Side chains at the interface of a minibinder and a thioredoxin family protein

The starting design is an 81-residue minibinder that lays one strand along a loop of its target, a thioredoxin family protein from the TACK group of archaea.

The target sequence: MKAKKLIIVSADWDPLHKKLVKVAQKISAEYNLEIEELKEDWIFLTKYGEKDELGGADIPQIFLELKNGKIIHIMTKMPISEQGKIDEEKAIKILKEKIESILREKT

The starting binder: GLTIAEVIEAVREEVRAGRKLPVIIIVVFTKAQAKEIHRLIKSDPEIRDAPILFLEAKPGVGLPKPSKVPIVRTIFAQRPN

The two are predicted to dock like this:
Amino acid sequence: MKAKKLIIVSADWDPLHKKLVKVAQKISAEYNLEIEELKEDWIFLTKYGEKDELGGADIPQIFLELKNGKIIHIMTKMPISEQGKIDEEKAIKILKEKIESILREKT
Amino acid sequence: GLTIAEVIEAVREEVRAGRKLPVIIIVVFTKAQAKEIHRLIKSDPEIRDAPILFLEAKPGVGLPKPSKVPIVRTIFAQRPN
């Protein structure tokens, strides 16, 4: 299975937006993926997004689009360190592990 | 921002209007608000199938802006005391 792009659903007013895009750029460079940013695309989020038990969703969310067109959610928001700060390195690790898992699943 | 009762009435107005929106966004400040609104919507046969997406406003973060896409309605709950 081969991947095509990362899709980010976010909003410019969300403080996690720039941080997630920064992480996505590193992942994109490593895996040779395109990046598509969907700003306030609530319809996409409703269709593909991770939801809680009440049907609520958070932003930002990031998805992997495969070359066959399949769209898979891979992370919601950003991990937080014990000190309460955004942990970009952990986010990179989570995304890499998830992408690798998805790509292995269809071999 | 709207009280919980006013949020429910706003949802009812959208359903009665028959626009069949793909999503109605409810911006809340707490999980407790979302739970109560969810409970009230699911208990009312007229609106229980309304396409609700909850977004939680975060402390220190700007409020989500109302959607400018005409087929999406955004409803803001009142900030609790």
């Amino acid at each position: 299975m081969k991947a095509k792009k990362l899709i980010i659903v976010s909003a410019d007013w969300d403080p996690l937006h720039k941080k997630l895009v920064k992480v996505a750029q590193k992942i994109s460079a490593e895996y040779n993926l395109e990046i598509e940013e969907l700003k306030e695309d609530w319809i996409f989020l409703t269709k593909y997004g991770e939801k809680d038990e009440l049907g609520g969703a958070d932003i930002p969310q990031i998805f992997l689009e495969l070359k066959n067109g399949k769209i898979i959610h891979i992370m919601t928001k950003m991990p937080i360190s014990e000190q309460g700060k955004i942990d970009e390195e952990k986010a990179i690790k989570i995304l890499k592990e998830k992408i690798e898992s998805i790509l292995r699943e269809k071999t | 921002g709207l009280t919980i009762a006013e949020v429910i009435e706003a949802v009812r107005e959208e359903v009665r209007a028959g626009r069949k929106l793909p999503v109605i966004i409810i911006v809340v400040f707490t999980k407790a608000q979302a739970k109560e609104i969810h409970r009230l919507i699911k208990s009312d046969p007229e609106i229980r199938d309304a396409p609700i997406l909850f977004l939680e406003a975060k402390p220190g973060v700007g409020l989500p802006k109302p959607s400018k896409v005409p087929i999406v309605r955004t409803i803001f709950a009142q900030r609790p005391n």

All the structures and binding outcomes here are computed, and none is measured.

Binder F54, in strand 2, forms a backbone hydrogen bond with target A57. Binder I25 and L55 rest on W42 in a target helix, while binder P22, I71 and V72 meet the neighboring target I43. From the binder's helix 2, K31 pairs with target D52 and H38 lies against target L54. In a binder loop, K58, V61 and P64 reach target D58, P15 and W13, respectively.

What happens with I71L, in a binder loop? The mutant scores above the start and becomes the working design. Isoleucine rests on target I43, whereas leucine has no lasting contact with the target, so the contacts do not explain the gain.

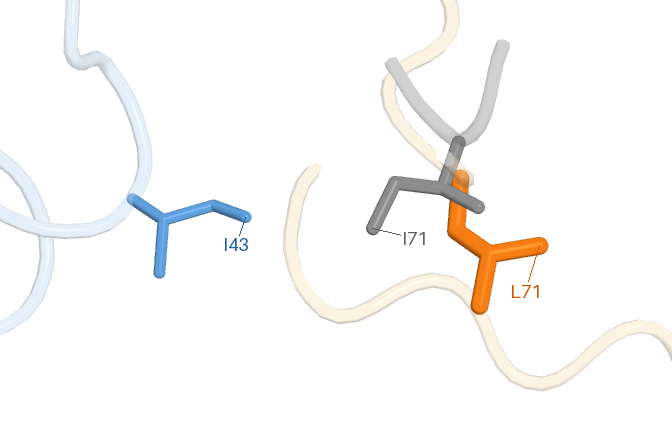
I71L beside target I43, with the old side chain gray, the new one orange and target residues blue. The close-ups each come from a single predicted structure, whose polar contacts are dashed; some don't hold up in repeat predictions, and the text doesn't count them.

What about A34Q in helix 2, together with L63G in a loop? Predicted affinity rises, and both mutations are kept. Alanine only grazes target L54, but the longer glutamine lies against it and hydrogen bonds to target D52. Binder position 63 brushes target W13 either way. Among other shifts, binder F54 settles onto target G55 and binder K58 loses its salt bridge to target D58. Glutamine's reach may help, though the two mutations cannot be judged separately.

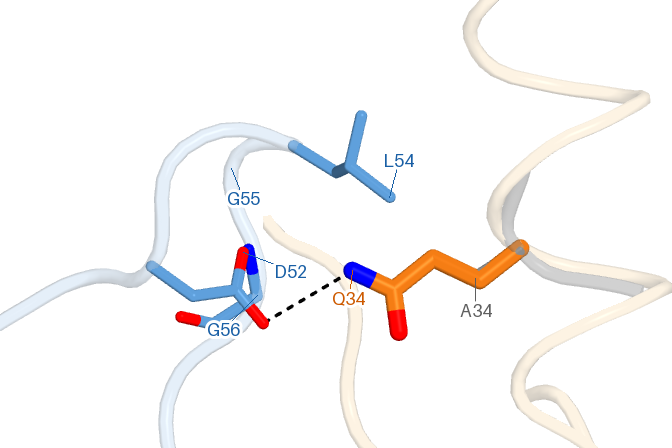
A34Q with target D52, L54, G55 and G56.

Does moving a methyl group matter, as in I25L on strand 1? This mutation is predicted to be beneficial and is carried forward. Both isomers touch target W42, but with leucine, binder L53 and V72 meet that ring too. The different branching may let these hydrophobic neighbors fit together more closely.

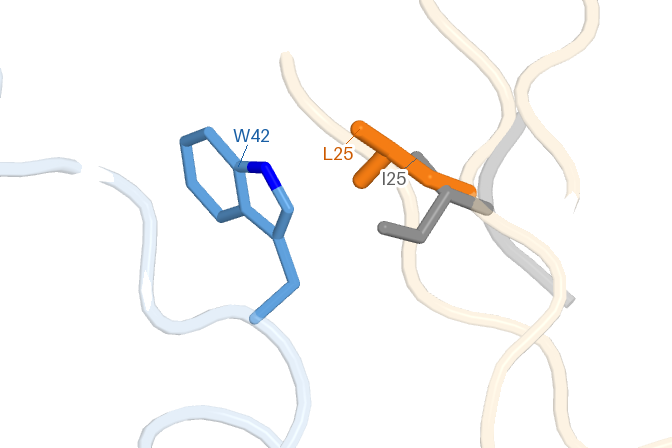
I25L beside target W42.

How does the binder fare with L71Y in the loop and V72G in strand 3? The mutant scores below the working design and is set aside. Tyrosine makes fuller contact with target I43 than leucine does, but glycine gives up valine's packing against target W42 and I43. Binder V23 also loses target I43 and T46. The added ring apparently cannot replace that lost hydrophobic cover.

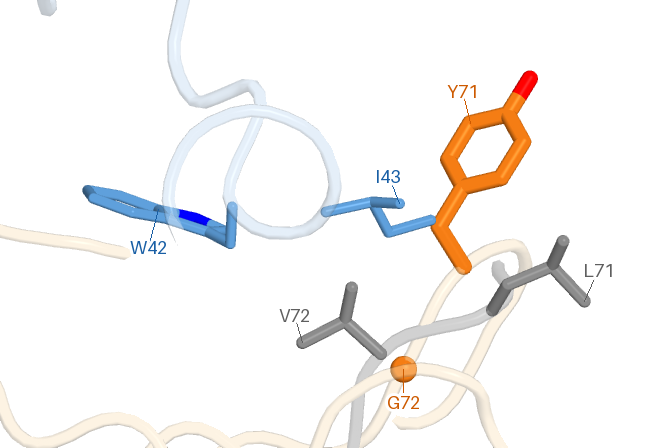
V72G and L71Y with target W42 and I43.

What would you expect from L53V, in strand 2? Predicted affinity falls sharply, so leucine stays. It reaches target W42, L45 and K51, whereas valine merely skims target T46, G55 and A57. Both side chains are hydrophobic, which suggests that this site also requires length.

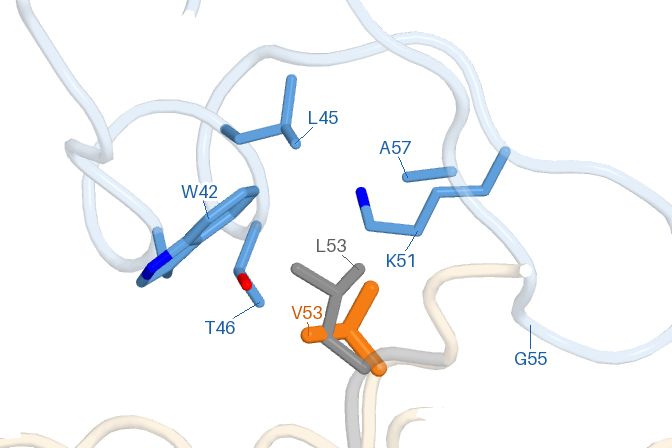
L53V among target W42, L45, T46, K51, G55 and A57.

And from F54I in strand 2, paired with G62D in a loop? The pair is expected to reduce affinity and is dropped. Isoleucine keeps the backbone hydrogen bonds to target G55 and A57, and binder position 62 still hardly reaches target W13. Binder H38 even gains hydrogen bonds to the backbone of target E53 and L54. These contacts leave the decline unexplained.

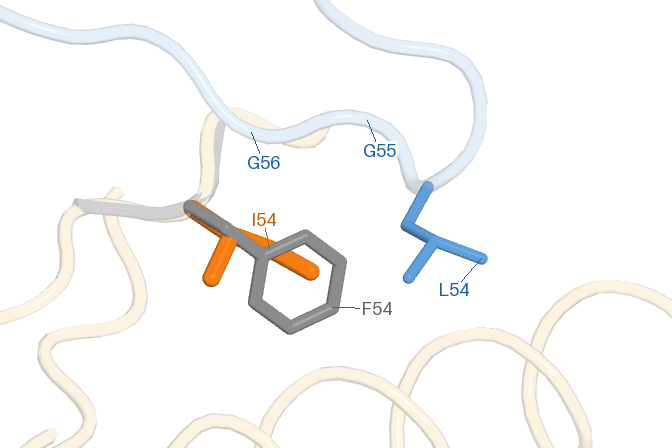
F54I with target L54, G55 and G56.

What does P22F do in its loop? It is predicted to be neutral and is not adopted. Proline touches target I43, and phenylalanine extends that contact to target T46 and K47. However, binder V23 loses target I43 and binder L53 loses target W42, so gains and losses may cancel.

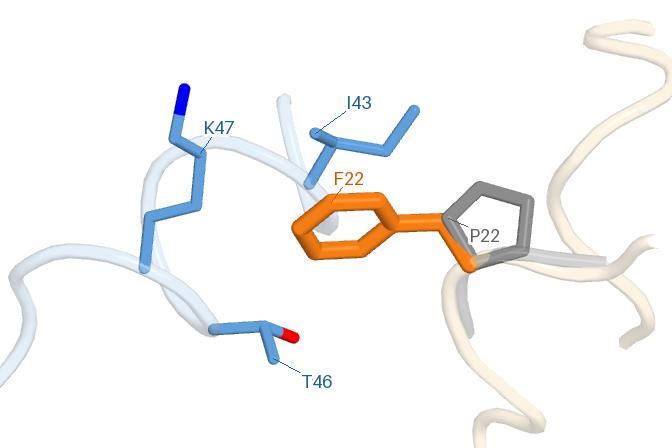
P22F with target I43, T46 and K47.

How about an amide in strand 2, with F54N? This is predicted to destabilize the complex severely, and phenylalanine remains. Binder F54 lies against target G55 while its backbone bonds to target G55 and A57, but the mutant cannot be placed reliably on the target. A small polar side chain may give that backbone pairing too little support.

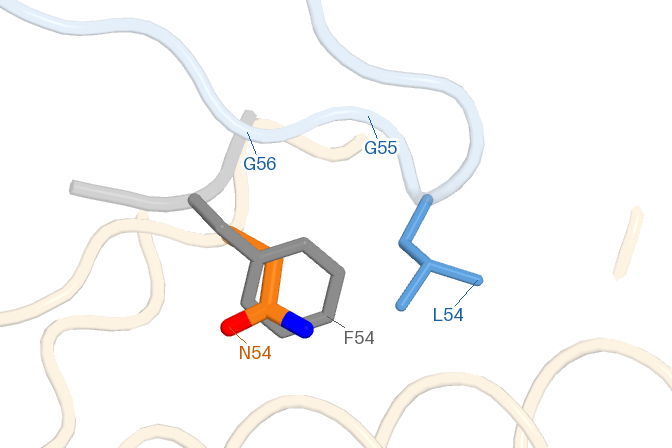
F54N laid onto the earlier design's pose, with target L54, G55 and G56.

What if the same position takes glycine, F54G? The mutant scores far below the working design and is discarded. Again, no dependable bound arrangement emerges. Glycine removes the ring from target G55 and makes the backbone more flexible, and either effect could unsettle the strand.

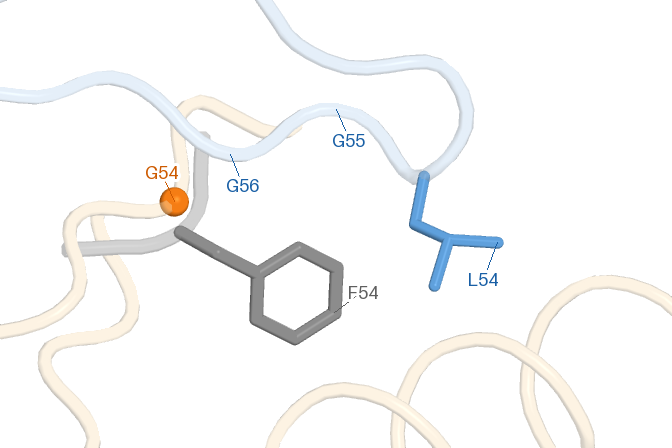
F54G laid onto the earlier design's pose, with target L54, G55 and G56.

What follows from A34's return through Q34A, with H38R in helix 2 and L55S in strand 2? Predicted affinity falls steeply, and none is kept. Alanine loses the hydrogen bond to target D52, although arginine adds one to the backbone of target L54. Serine still touches target W42, with less nonpolar surface to offer. Binder L53 loses target L45 and K51, and binder F54 loses its backbone bond to target G55. The strand seems to loosen, but no single mutation can be blamed.

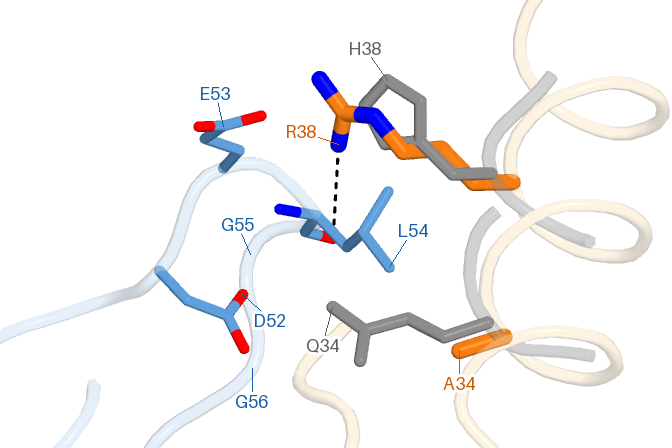
Q34A and H38R with the target loop from D52 to G56.

Consider L53P and F54H in strand 2, with G62Y in the loop: what is the result? Together they are predicted to be strongly deleterious, and the working design stands. The mutant has no trustworthy placement to compare with the old contacts on target W42, L45, K51, G55 and A57. Proline generally suits strands poorly and histidine is more polar than phenylalanine, so either could contribute, as could tyrosine near target W13.

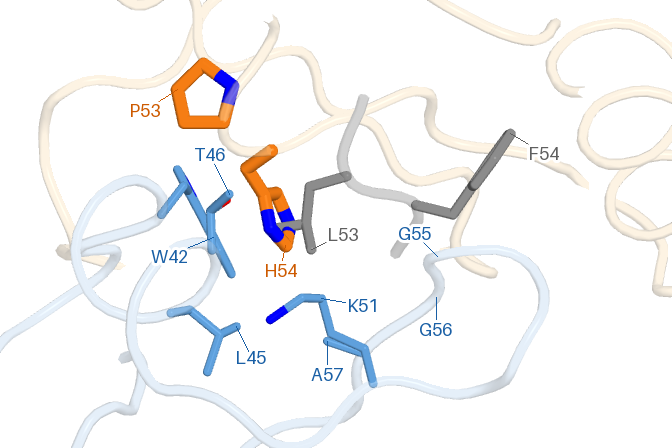
L53P and F54H laid onto the earlier design's pose, with target residues including W42, L45, K51 and G55.

How does the loop respond to P64F? The mutant scores about level with the working design, which keeps its proline. Proline touches target W13 and W42, and phenylalanine retains only the former. New hydrogen bonds from binder K65 to target W13 and from binder S67 to target E40 may compensate.

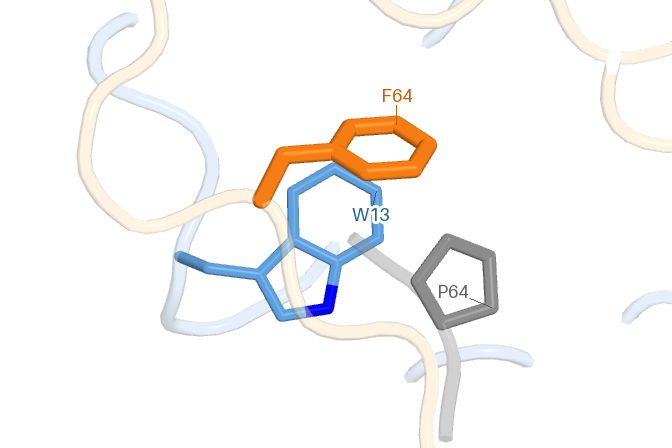
P64F beside target W13, with the old binder laid onto the new pose.

Where does F54L in strand 2 land? It is expected to reduce affinity greatly and is not retained. Leucine preserves the backbone bonds to target G55 and A57, yet binder Q34 loses its hydrogen bond to target D52 and binder V72 leaves target W42. Hydrophobicity alone seems insufficient here, and phenylalanine's shape may help position the rest of the interface.

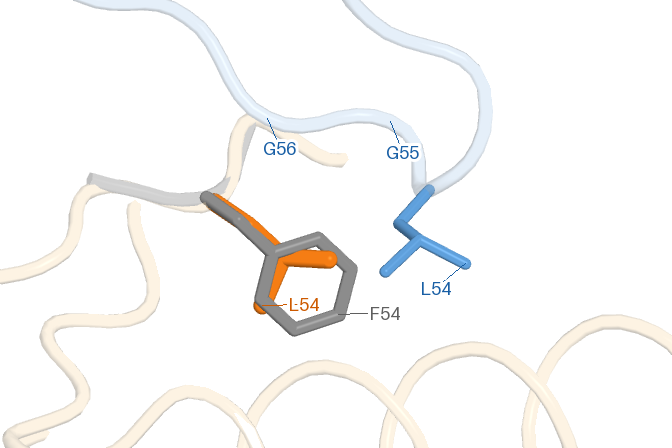
F54L with target L54, G55 and G56.

What comes of V23E in strand 1 with Q34F in helix 2? The mutant scores far below the working design and is left behind. Its position on the target is uncertain. Glutamate brings a charge where valine meets target I43 and T46, and phenylalanine cannot make glutamine's hydrogen bond to target D52. Either mismatch might be responsible.

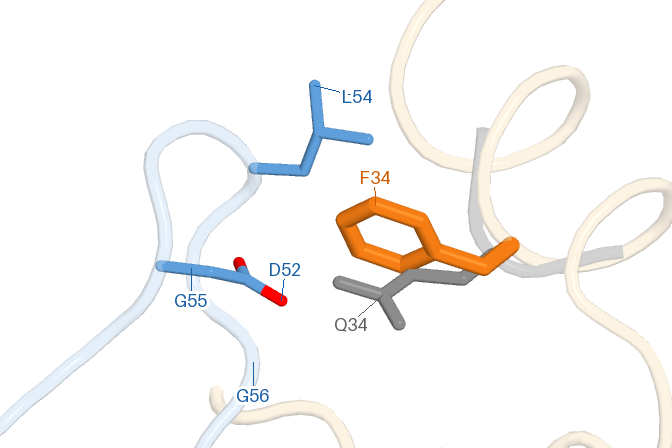
Q34F laid onto the earlier design's pose, with target D52, L54, G55 and G56.

And F54Q in strand 2, with K58Y and V69R in the loop? The combination is predicted to destabilize the complex greatly and is dropped. No reliable bound structure results. It removes the ring on target G55 and a salt bridge between binder K58 and target D14, while adding charge near target E40 and W42. The result fits the other mutants at binder position 54, without isolating that change.

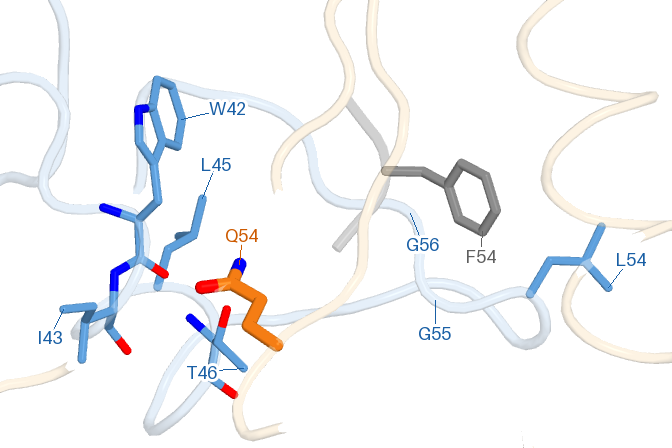
F54Q laid onto the earlier design's pose, with target residues including W42, L54, G55 and G56.

What about the next position along strand 2, with L55F? This is expected to enhance affinity, and it joins the working design. Leucine contacts target W42, while phenylalanine spans target W13, W42 and I59. The broader ring probably fills this hydrophobic patch more completely, outweighing the lost contact between binder V72 and target W42.

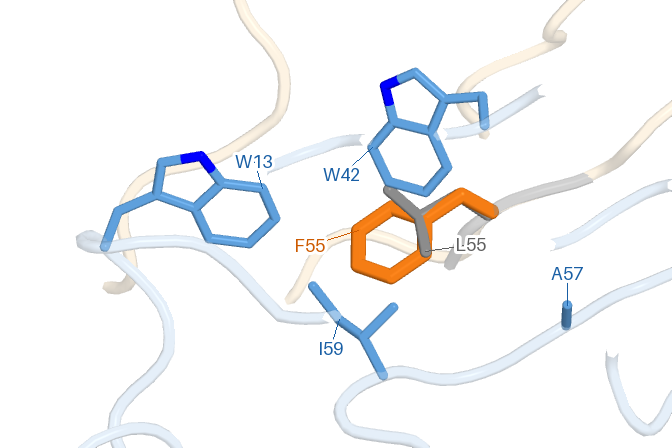
L55F among target W13, W42, A57 and I59.

Does the kind of positive charge matter, as in K31R on helix 2? Predicted affinity is essentially unchanged, and lysine stays. Arginine keeps the salt bridge to target D52, adds one to target E53 and leans on target L54. Charged groups give up favorable contact with water when they pair, which may offset the additions.

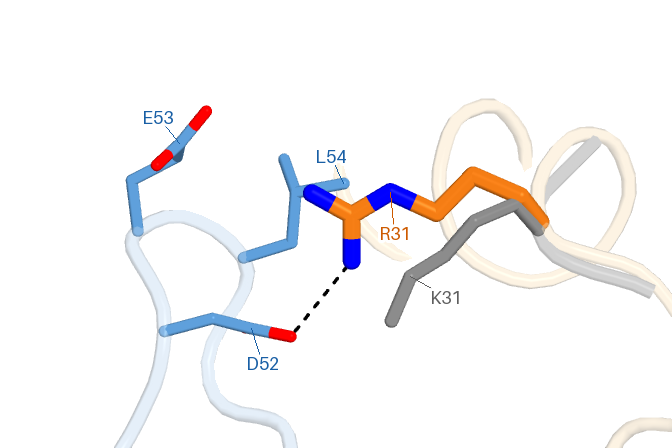
K31R with target D52, E53 and L54.

How do the loop mutations P22E, V61R and V69N fare together? They are predicted to stabilize the complex, and all are carried forward. Where valine only brushes target W13 and P15, binder R61 forms a salt bridge with target D14 and rests on target P15. Binder E22 maintains contact with target I43, binder N69 now grazes it, and binder F55 gains target D58. The new charge pair is a plausible contributor, but this mutant does not isolate it.

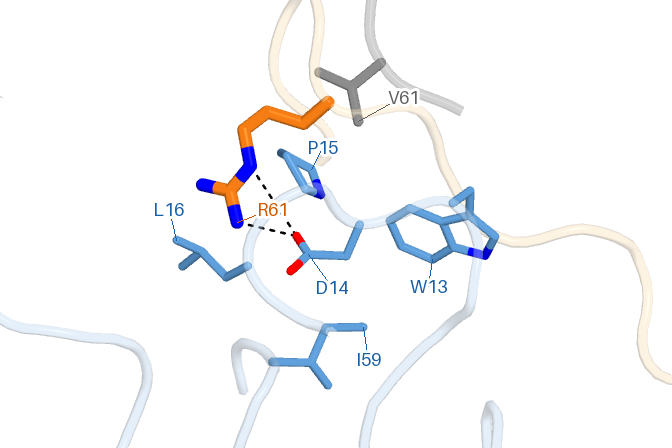
V61R with target W13, D14, P15, L16 and I59.

What happens with K31R in helix 2 and R61L in the loop? The pair is predicted to be neutral, so the working design is unchanged. Leucine stays on target P15 but loses the bridge to target D14, while binder R31 again adds target E53 and L54. Since K31R alone makes little difference, the lost bridge appears dispensable, at least in this combination.

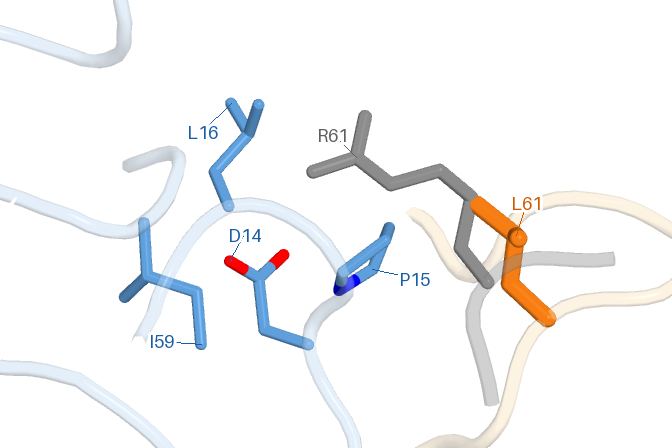
R61L with target D14, P15, L16 and I59.

The best design overall carries P22E, I25L, A34Q, L55F, V61R, L63G, V69N and I71L. It scores far above the start, and its interface is predicted with confidence.

Its sequence: GLTIAEVIEAVREEVRAGRKLEVILIVVFTKAQQKEIHRLIKSDPEIRDAPILFFEAKPGRGGPKPSKNPLVRTIFAQRPN

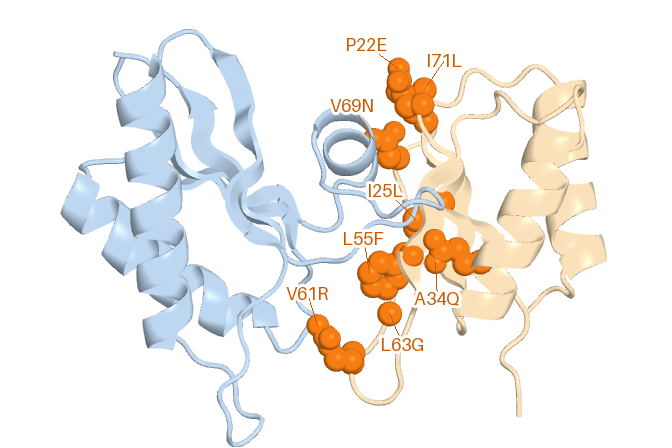
The whole final complex, with the target pale blue, the binder pale orange and side chains that differ from the start as orange spheres.

What, then, does this target want? The predictions favor a binder strand whose backbone pairs with target G55 and A57 and whose side chains are large and hydrophobic: leucine at binder position 53 to reach target W42 and K51, phenylalanine at 54 against target G55, and phenylalanine at 55 across target W13, W42 and I59. Around that strand, they favor binder L25 on target W42, and designs that retain binder V23 and V72 on target I43.

On helix 2, the favored designs offer target D52 a positive charge from binder position 31 and a glutamine from 34. Binder loop positions 22, 61 and 64 appear more tolerant, and extra contacts do not necessarily raise predicted affinity. The predictions argue most clearly against shortening binder L53 or replacing binder F54 and, more tentatively, against putting glycine, serine or a charge at the binder strand positions that cover target W42 and I43.